The target is a LysR family transcriptional regulator from Gammaproteobacteria.

Target sequence: MSKLRQMEVFVAVVEAGSFAEAAVQVGMSAVMVGRHIQSLETALNTRLIQRTTRRQSVTGEGRLFYAEAKTALEQIEYAFKRVEASPPTDPAACCA

Starting minibinder sequence: LSAAIKARLKEVIAAVLARFFLRLMRRQFGAPPSGEPISEEELEEMLKDPEKRKYFEKTKKKTEKMRKELNKEVDEL

Here is the predicted structure of the unmutated complex.
């Protein structure tokens, strides 16, 4: 699984407030969501989500990474919108 | 995506990870939390402690590896 996808999964967990809700949104099992987040934590050498069997909560480090990950994902999305919306030679001829 | 846009995205990713890394260092070792990246002066002071230096170097290496992986993924967009 790509690191970009793992970042998307983490952002979804933070915004949804639960692994189960995020799992529905990203189209994978809650177990796989947890595994991707664990892989991301290993890659960053820090804990992003509190690892308890009773509940999941975002750590302070997790909130820091969420802000940066969200910025990166938004810039990628914006880059696709710029290509789609205003190619210099491609008329987006929905408006006269 | 054009090569120029991919280069831009790689610059964004590098900045994001560098900023996260420095904010993480401030949180782990720093004075009262401010949300700001750790300054070079604060970083030099904390690196005098061998345990903090070991954590810093390990975390920096892992962050650079993640940056390289993300750059490869951007190339595939």
């Amino acid at each position: 699984m790509s690191k970009l996808r793992q970042m998307e999964v983490f952002v979804a967990v933070v915004e949804a407030g639960s692994f189960a809700e995020a799992a529905v949104q990203v189209g994978m099992s809650a177990v796989m969501v947890g595994r991707h987040i664990q892989s991301l934590e290993t890659a960053l050498n820090t804990r992003l989500i509190q690892r308890t069997t009773r509940r999941q909560s975002v750590t302070g480090e997790g909130r820091l990474f969420y802000a940066e990950a969200k910025t990166a994902l938004e810039q990628i999305e914006y880059a696709f919108k710029r290509v789609e919306a205003s190619p210099p030679t491609d008329p987006a001829a929905c408006c006269a | 995506l054009s090569a120029a846009i991919k280069a831009r995205l790689k610059e964004v990713i590098a900045a994001v990870l560098a900023r996260f890394f420095l904010r993480l260092m401030r949180r782990q070792f720093g004075a009262p939390p401010s949300g700001e990246p750790i300054s070079e002066e604060e970083l030099e002071e904390m690196l005098k402690d061998p345990e903090k230096r070991k954590y810093f170097e390990k975390t920096k290496k892992k962050t650079e590896k993640m940056r390289k992986e993300l750059n490869k993924e951007v190339d595939e967009l």

All structures and binding effects described here are computed predictions, not measurements.

## Round 1

The L9I/V16A/K58R/E73R change seems to do little to predicted binding, so the starting design remains the parent sequence. On the binder's first helix, Ile9 loses the target's Gln75, and Ala16 loses Thr71 and Ala72. On its third helix, Arg58 only grazes the target's Asn45, and Arg73 gives up glutamate's hydrogen bonds to Ser2, Lys3 and Leu4. New packing by binder Ile5 and Val12 may compensate.

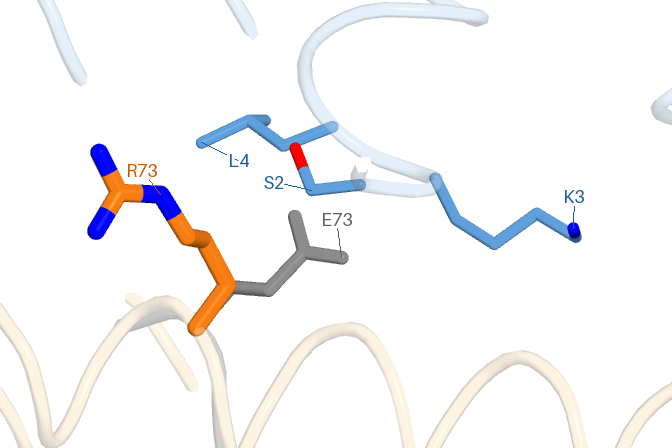
E73R beside target Ser2, Lys3 and Leu4, with the old side chain gray, the new one orange and target residues blue. The close-ups each come from a single predicted structure, whose polar contacts are dashed; the description keeps to bonds found in a majority of the models.

## Round 2

Summary for F20S: a large predicted setback. In the parent sequence, Phe20 on the first helix lies against the target's Leu44, Leu64, Phe65 and Glu68. With serine, no reliable complex emerges, probably because a small polar side chain cannot cover this largely hydrophobic patch.

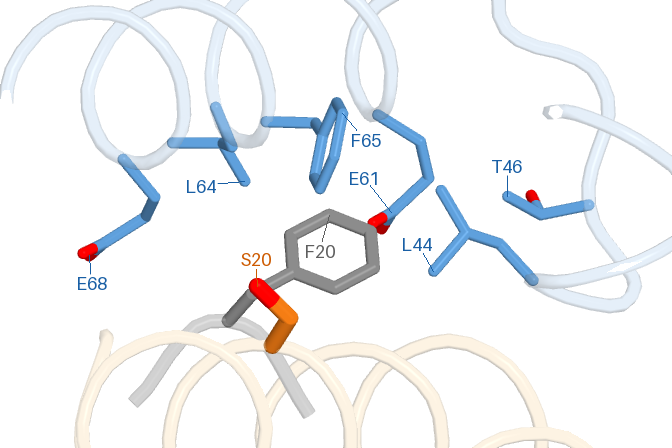
F20S with target Leu44, Leu64, Phe65 and Glu68.

## Round 3

The binder is changed by L9E, and predicted binding is impaired. Leu9 rests on the target's Gln75, Ile76 and Ala79, whereas glutamate keeps only Ile76, adding a hydrogen bond to its backbone. That bond probably cannot repay the cost of placing a charge on a mostly nonpolar surface.

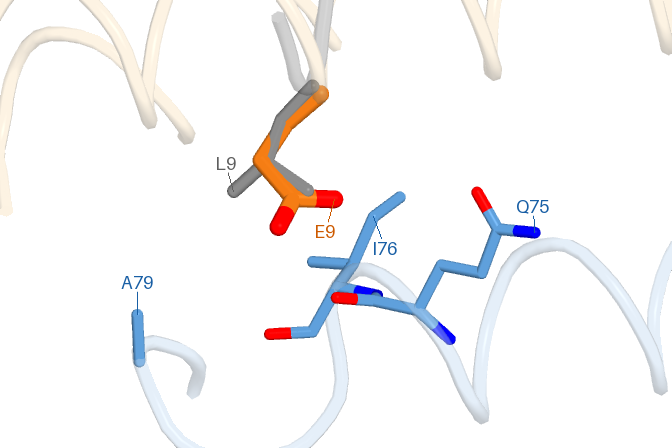
L9E with target Gln75, Ile76 and Ala79.

## Round 4

The L17Y change seems to hurt modelled binding. Leu17, on the binder's first helix, only brushes the target's Phe65, while tyrosine packs against both Phe65 and Leu44. However, binder Leu1, Val16 and Met66 lose touch with target Val83, Thr71 and Met7, respectively. The larger ring may nudge the surrounding interface out of place.

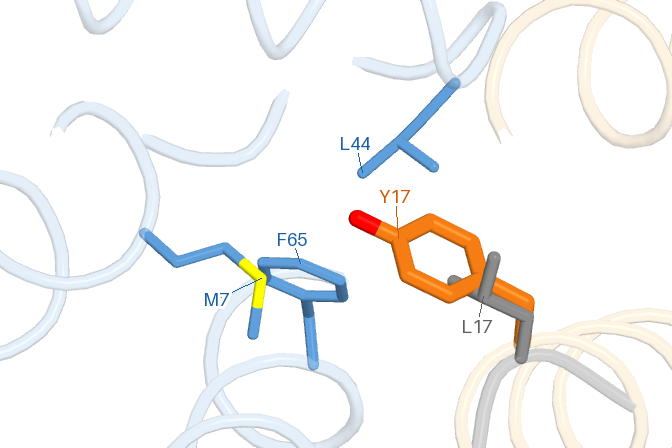
L17Y with target Met7, Leu44 and Phe65.

## Round 5

Summary for E73R alone: a predicted setback. Binder Glu73 hydrogen-bonds to the target's Ser2 and to the backbone of Lys3 and Leu4, where a helix begins. Exposed backbone NH groups at a helix start generally welcome a carboxylate, and arginine keeps only packing on Ser2 and Leu4. The accompanying swaps in round 1 may have masked this cost.

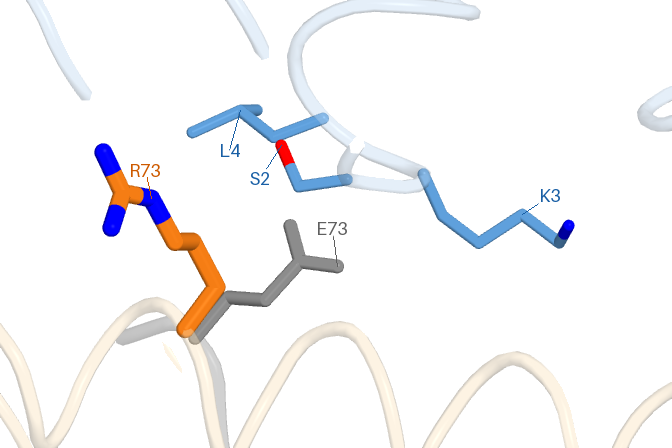
E73R with target Ser2, Lys3 and Leu4.

## Round 6

The binder is changed by L9F/F20R/R27H/L70A. What follows is a severe predicted impairment, with no dependable binding pose. The parent sequence uses Arg27 for a salt bridge to the target's Glu61, and Leu70 to cover Lys3, Leu4 and Met7. Putting a charge in Phe20's hydrophobic site is a plausible culprit, but the swaps cannot be judged separately.

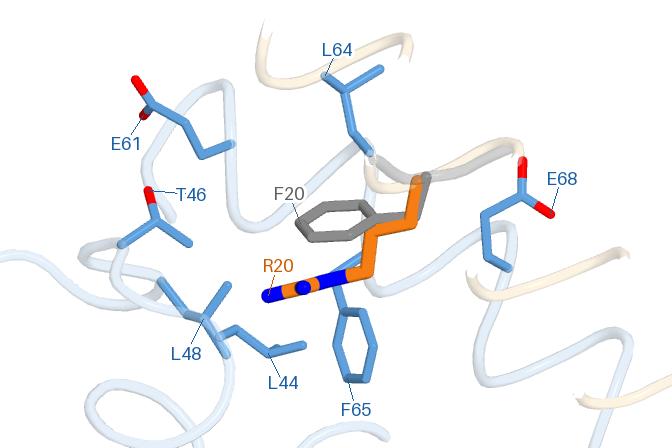
F20R laid onto the earlier design's pose, with target Leu44, Leu64, Phe65 and Glu68.

## Round 7

The Y55K/T59L/E73Y/L77I change seems to hurt predicted binding badly, leaving the binder's placement uncertain. In the parent sequence, Tyr55 and Thr59 hydrogen-bond to the target's Asn45, and the terminal Leu77 rests on Phe80. Disturbing the polar contacts at Asn45 and those of binder Glu73 together may be too much.

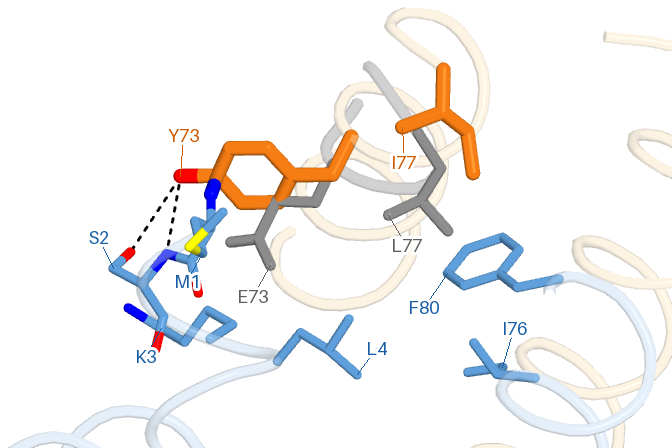
E73Y and L77I with target Ser2, Lys3, Leu4 and Phe80.

## Round 8

Summary for R27L/L70M/E73P/L77W: a large predicted setback. Binder Met70 and Trp77 keep their predecessors' partners, but Leu27 cannot form a salt bridge with the target's Glu61. Pro73 scarcely reaches the target's Ser2, loses glutamate's hydrogen bonds and may distort the binder's helix. Retained packing apparently does not cover these losses.

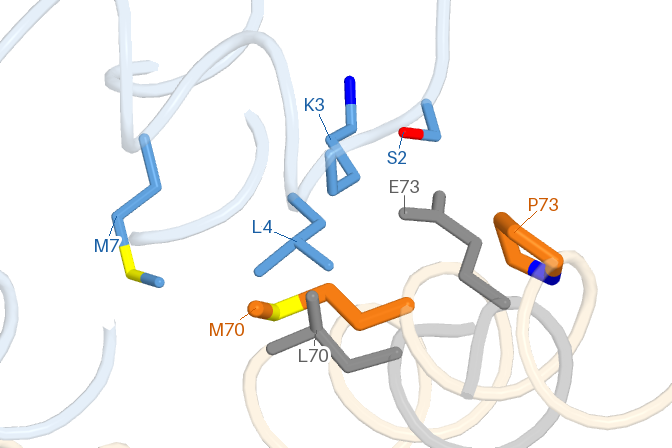
L70M and E73P with target Ser2, Lys3, Leu4 and Met7.

## Round 9

The binder is changed by M66D. Predicted binding is greatly impaired, and no trustworthy pose remains. Met66 extends from the third helix onto the target's Lys3, Met7, Leu40 and Leu44. Despite the nearby lysine, this pocket is mostly hydrophobic, and aspartate is probably too short and too costly to bury.

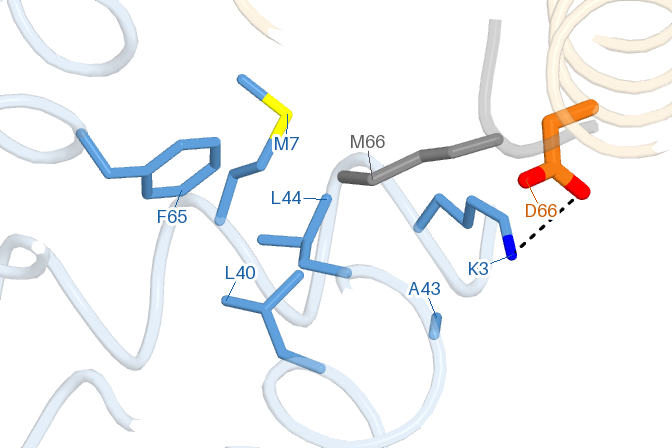
M66D with target Lys3, Met7, Leu40 and Leu44.

## Round 10

The L1M change seems to help predicted binding, and this variant becomes the parent sequence. At the binder's N-terminus, leucine touches the target's Phe80 and Val83, while methionine lies on Ala79 and Phe80. Its flexible, unbranched chain may settle more comfortably on this nonpolar surface.

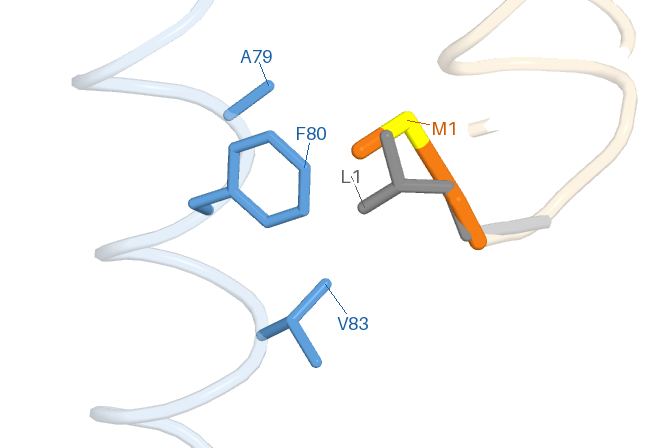
L1M with target Ala79, Phe80 and Val83.

## Round 11

Summary for F20L/K58R/E69R/E73D: a large predicted setback, without a credible pose. On the binder, Leu20 offers less surface than phenylalanine, Arg69 brings positive charge near the target's Lys3, and Asp73 may be too short for glutamate's hydrogen bonds. Any could contribute, while the replaced Lys58 hardly meets the target's Asn45.

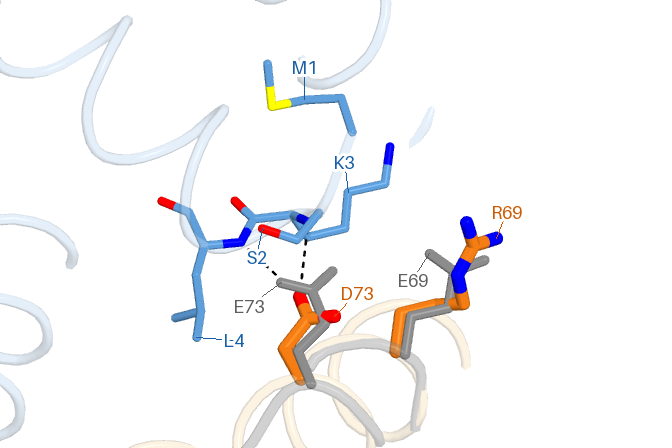
E73D and E69R with target Ser2, Lys3 and Leu4.

## Round 12

The binder is changed by L17A, and a large predicted impairment follows. Leu17 only skims the target's Leu44 and Phe65, and alanine makes no stable contact, so direct contacts explain little. Since tyrosine also fares poorly, leucine may be the size that best supports the packing around it.

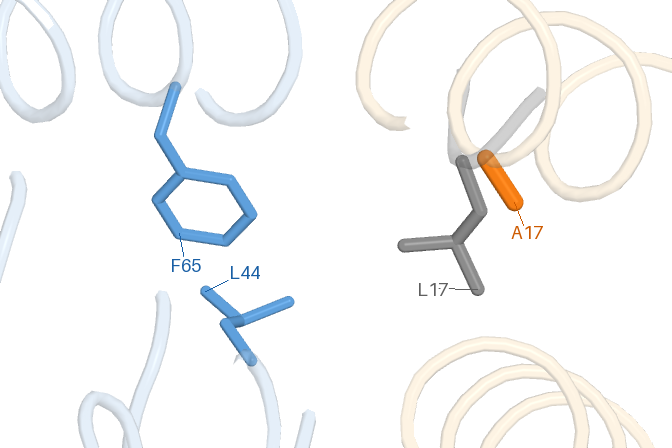
L17A with target Leu44 and Phe65.

## Round 13

The V16A change seems to leave predicted binding about the same, and it is not kept. Binder Val16 touches the target's Glu68 and Thr71, while alanine retains only Glu68. As round 1 also suggests, the extra packing here appears to matter little.

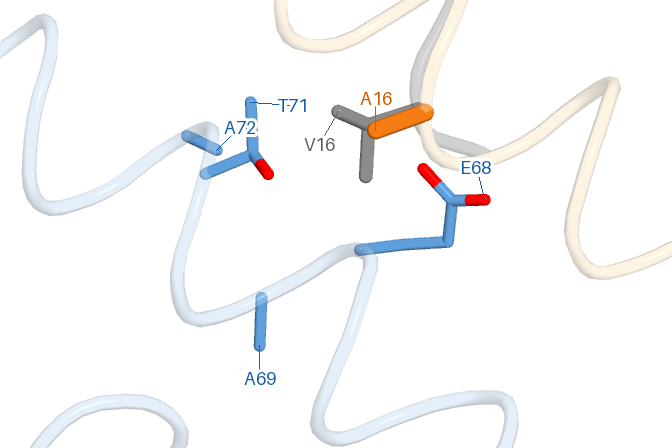
V16A with target Glu68, Thr71 and Ala72.

## Round 14

Summary for R27W/E73Y: a predicted setback. Binder Trp27 adds packing on the target's Leu64 but trades the salt bridge with Glu61 for a hydrogen bond. Tyr73 touches the target's Ser2 and Leu4 without glutamate's hydrogen bonds. Aromatic bulk seems a poor substitute for these charged groups, though each swap's share is unknown.

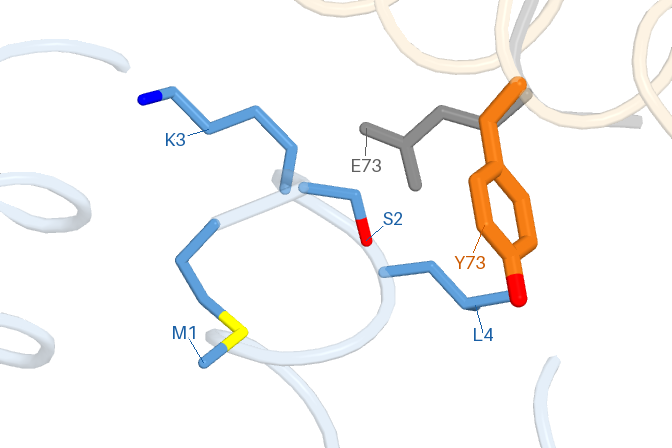
E73Y with target Ser2, Lys3 and Leu4.

## Round 15

The binder is changed by I5L/R19M/E69I/L77G. What follows for predicted binding is severe impairment. Leu5 gains packing on the target's Ala79 and Phe80, and Ile69 still touches Lys3. However, binder Met19 loses arginine's salt bridge to the target's Glu68, and Gly77 lets go of Phe80. Those losses probably outweigh the gain.

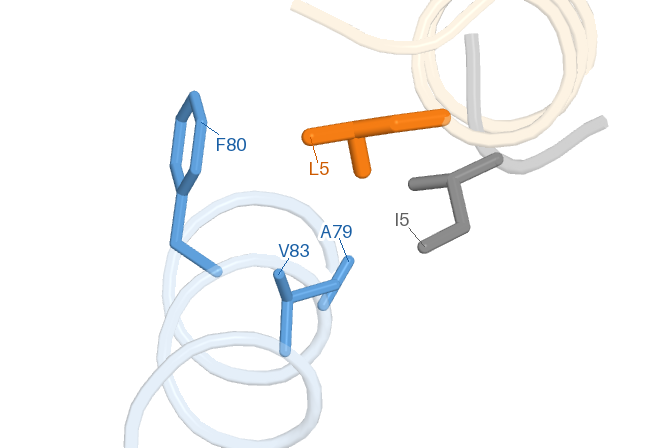
I5L with target Ala79, Phe80 and Val83.

## Round 16

The T59I/E69M change seems to hurt modelled binding. Binder Ile59 still packs on the target's Asn45 but lacks threonine's hydrogen-bonding hydroxyl. Met69 stays against the target's Lys3 without a complementary charge. Either loss of polarity could matter, as could the hydrogen bond lost between binder Gln28 and target Glu61.

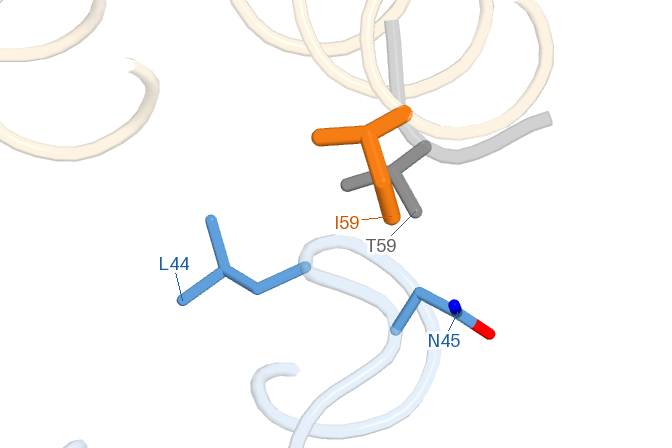
T59I with target Leu44 and Asn45.

## Round 17

Summary for S39T/T63I: a predicted improvement, giving a new parent sequence. Binder position 39 lies in a loop and has no lasting target contact with either residue. On the third helix, Thr63 grazes the target's Ala43, and isoleucine also brushes Leu44. Extra nonpolar surface may suit this spot, but such light contacts do not fully explain the gain.

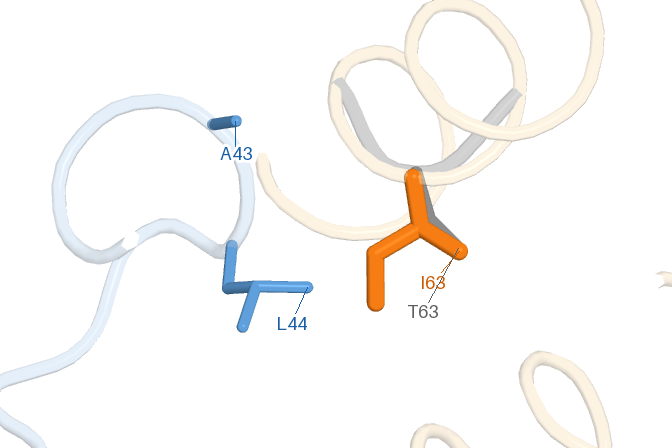
T63I with target Ala43 and Leu44.

## Round 18

The binder is changed by A7E/F29A/G35D/M66F. Predicted binding is enhanced, and all these swaps enter the parent sequence. Binder Glu7, Ala29 and Asp35 make no persistent target contact, and Gln28 loses its hydrogen bond to the target's Glu61. Phe66 keeps methionine's target partners, Lys3, Met7, Leu40 and Leu44, and adds Ala43. A better-filled pocket is a plausible explanation, although M66F is never tested alone.

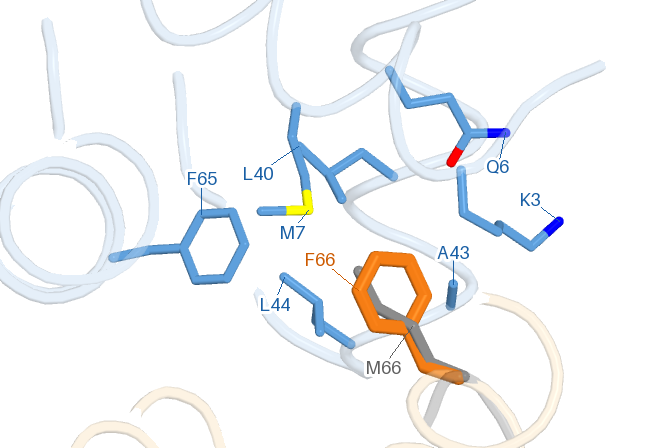
M66F with target Lys3, Met7, Leu40, Ala43 and Leu44.

## Round 19

The M1V/R19Y/T59G/K62L change seems to hurt predicted binding greatly, and no convincing pose is found. It shortens binder Met1 and removes the side chains that form a salt bridge to the target's Glu68 (Arg19) and hydrogen bonds to Asn45 (Thr59) and the Thr42 backbone (Lys62). These combined losses may be responsible.

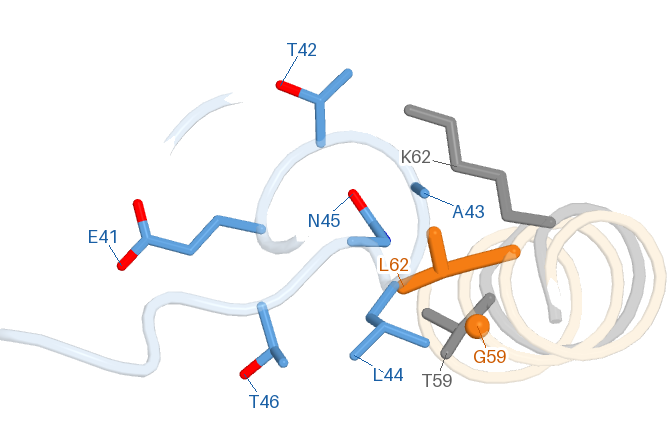
K62L and T59G laid onto the earlier design's pose, with target Thr42, Ala43, Leu44 and Asn45.

## The resulting design

The best design comes from round 18 and carries L1M/A7E/F29A/G35D/S39T/T63I/M66F. It is predicted to bind far better than the starting design, with a confidently modelled interface.

Final sequence: MSAAIKERLKEVIAAVLARFFLRLMRRQAGAPPSDEPITEEELEEMLKDPEKRKYFEKTKKKIEKFRKELNKEVDEL

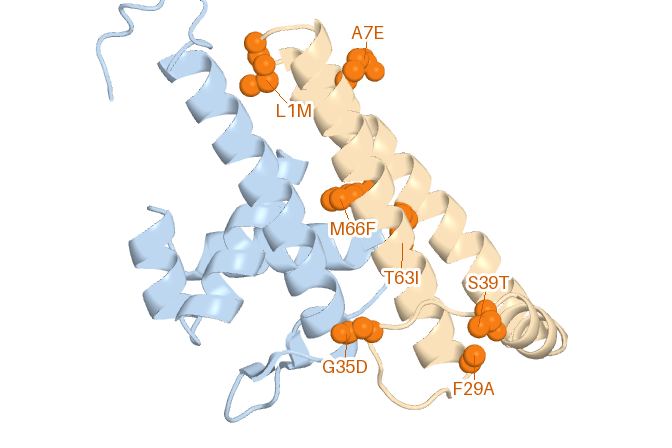
The whole final complex, with the target pale blue, the binder pale orange and side chains that differ from the start as orange spheres.

The predictions favor large hydrophobic side chains at the center of the interface: binder Phe20 against target Leu44, Leu64 and Phe65, and Phe66 against Met7, Leu40, Ala43 and Leu44. Nearby, they favor leucine at binder position 17 over a larger or smaller residue. Binder Met1 and Leu9 suit the target's nonpolar stretch from Ile76 to Val83, while position 16 tolerates alanine.

Around this core, the predictions favor binder Glu73 at the start of the target's first helix. Grouped swaps give weaker support for keeping binder Arg19 and Arg27 opposite target Glu68 and Glu61, binder Glu69 beside target Lys3, and binder Tyr55, Thr59 and Lys62 as hydrogen-bonding partners around target Thr42 and Asn45. The changes to avoid, by these predictions, are small polar or charged residues on the hydrophobic patches and added bulk at the expense of a salt bridge or hydrogen bond.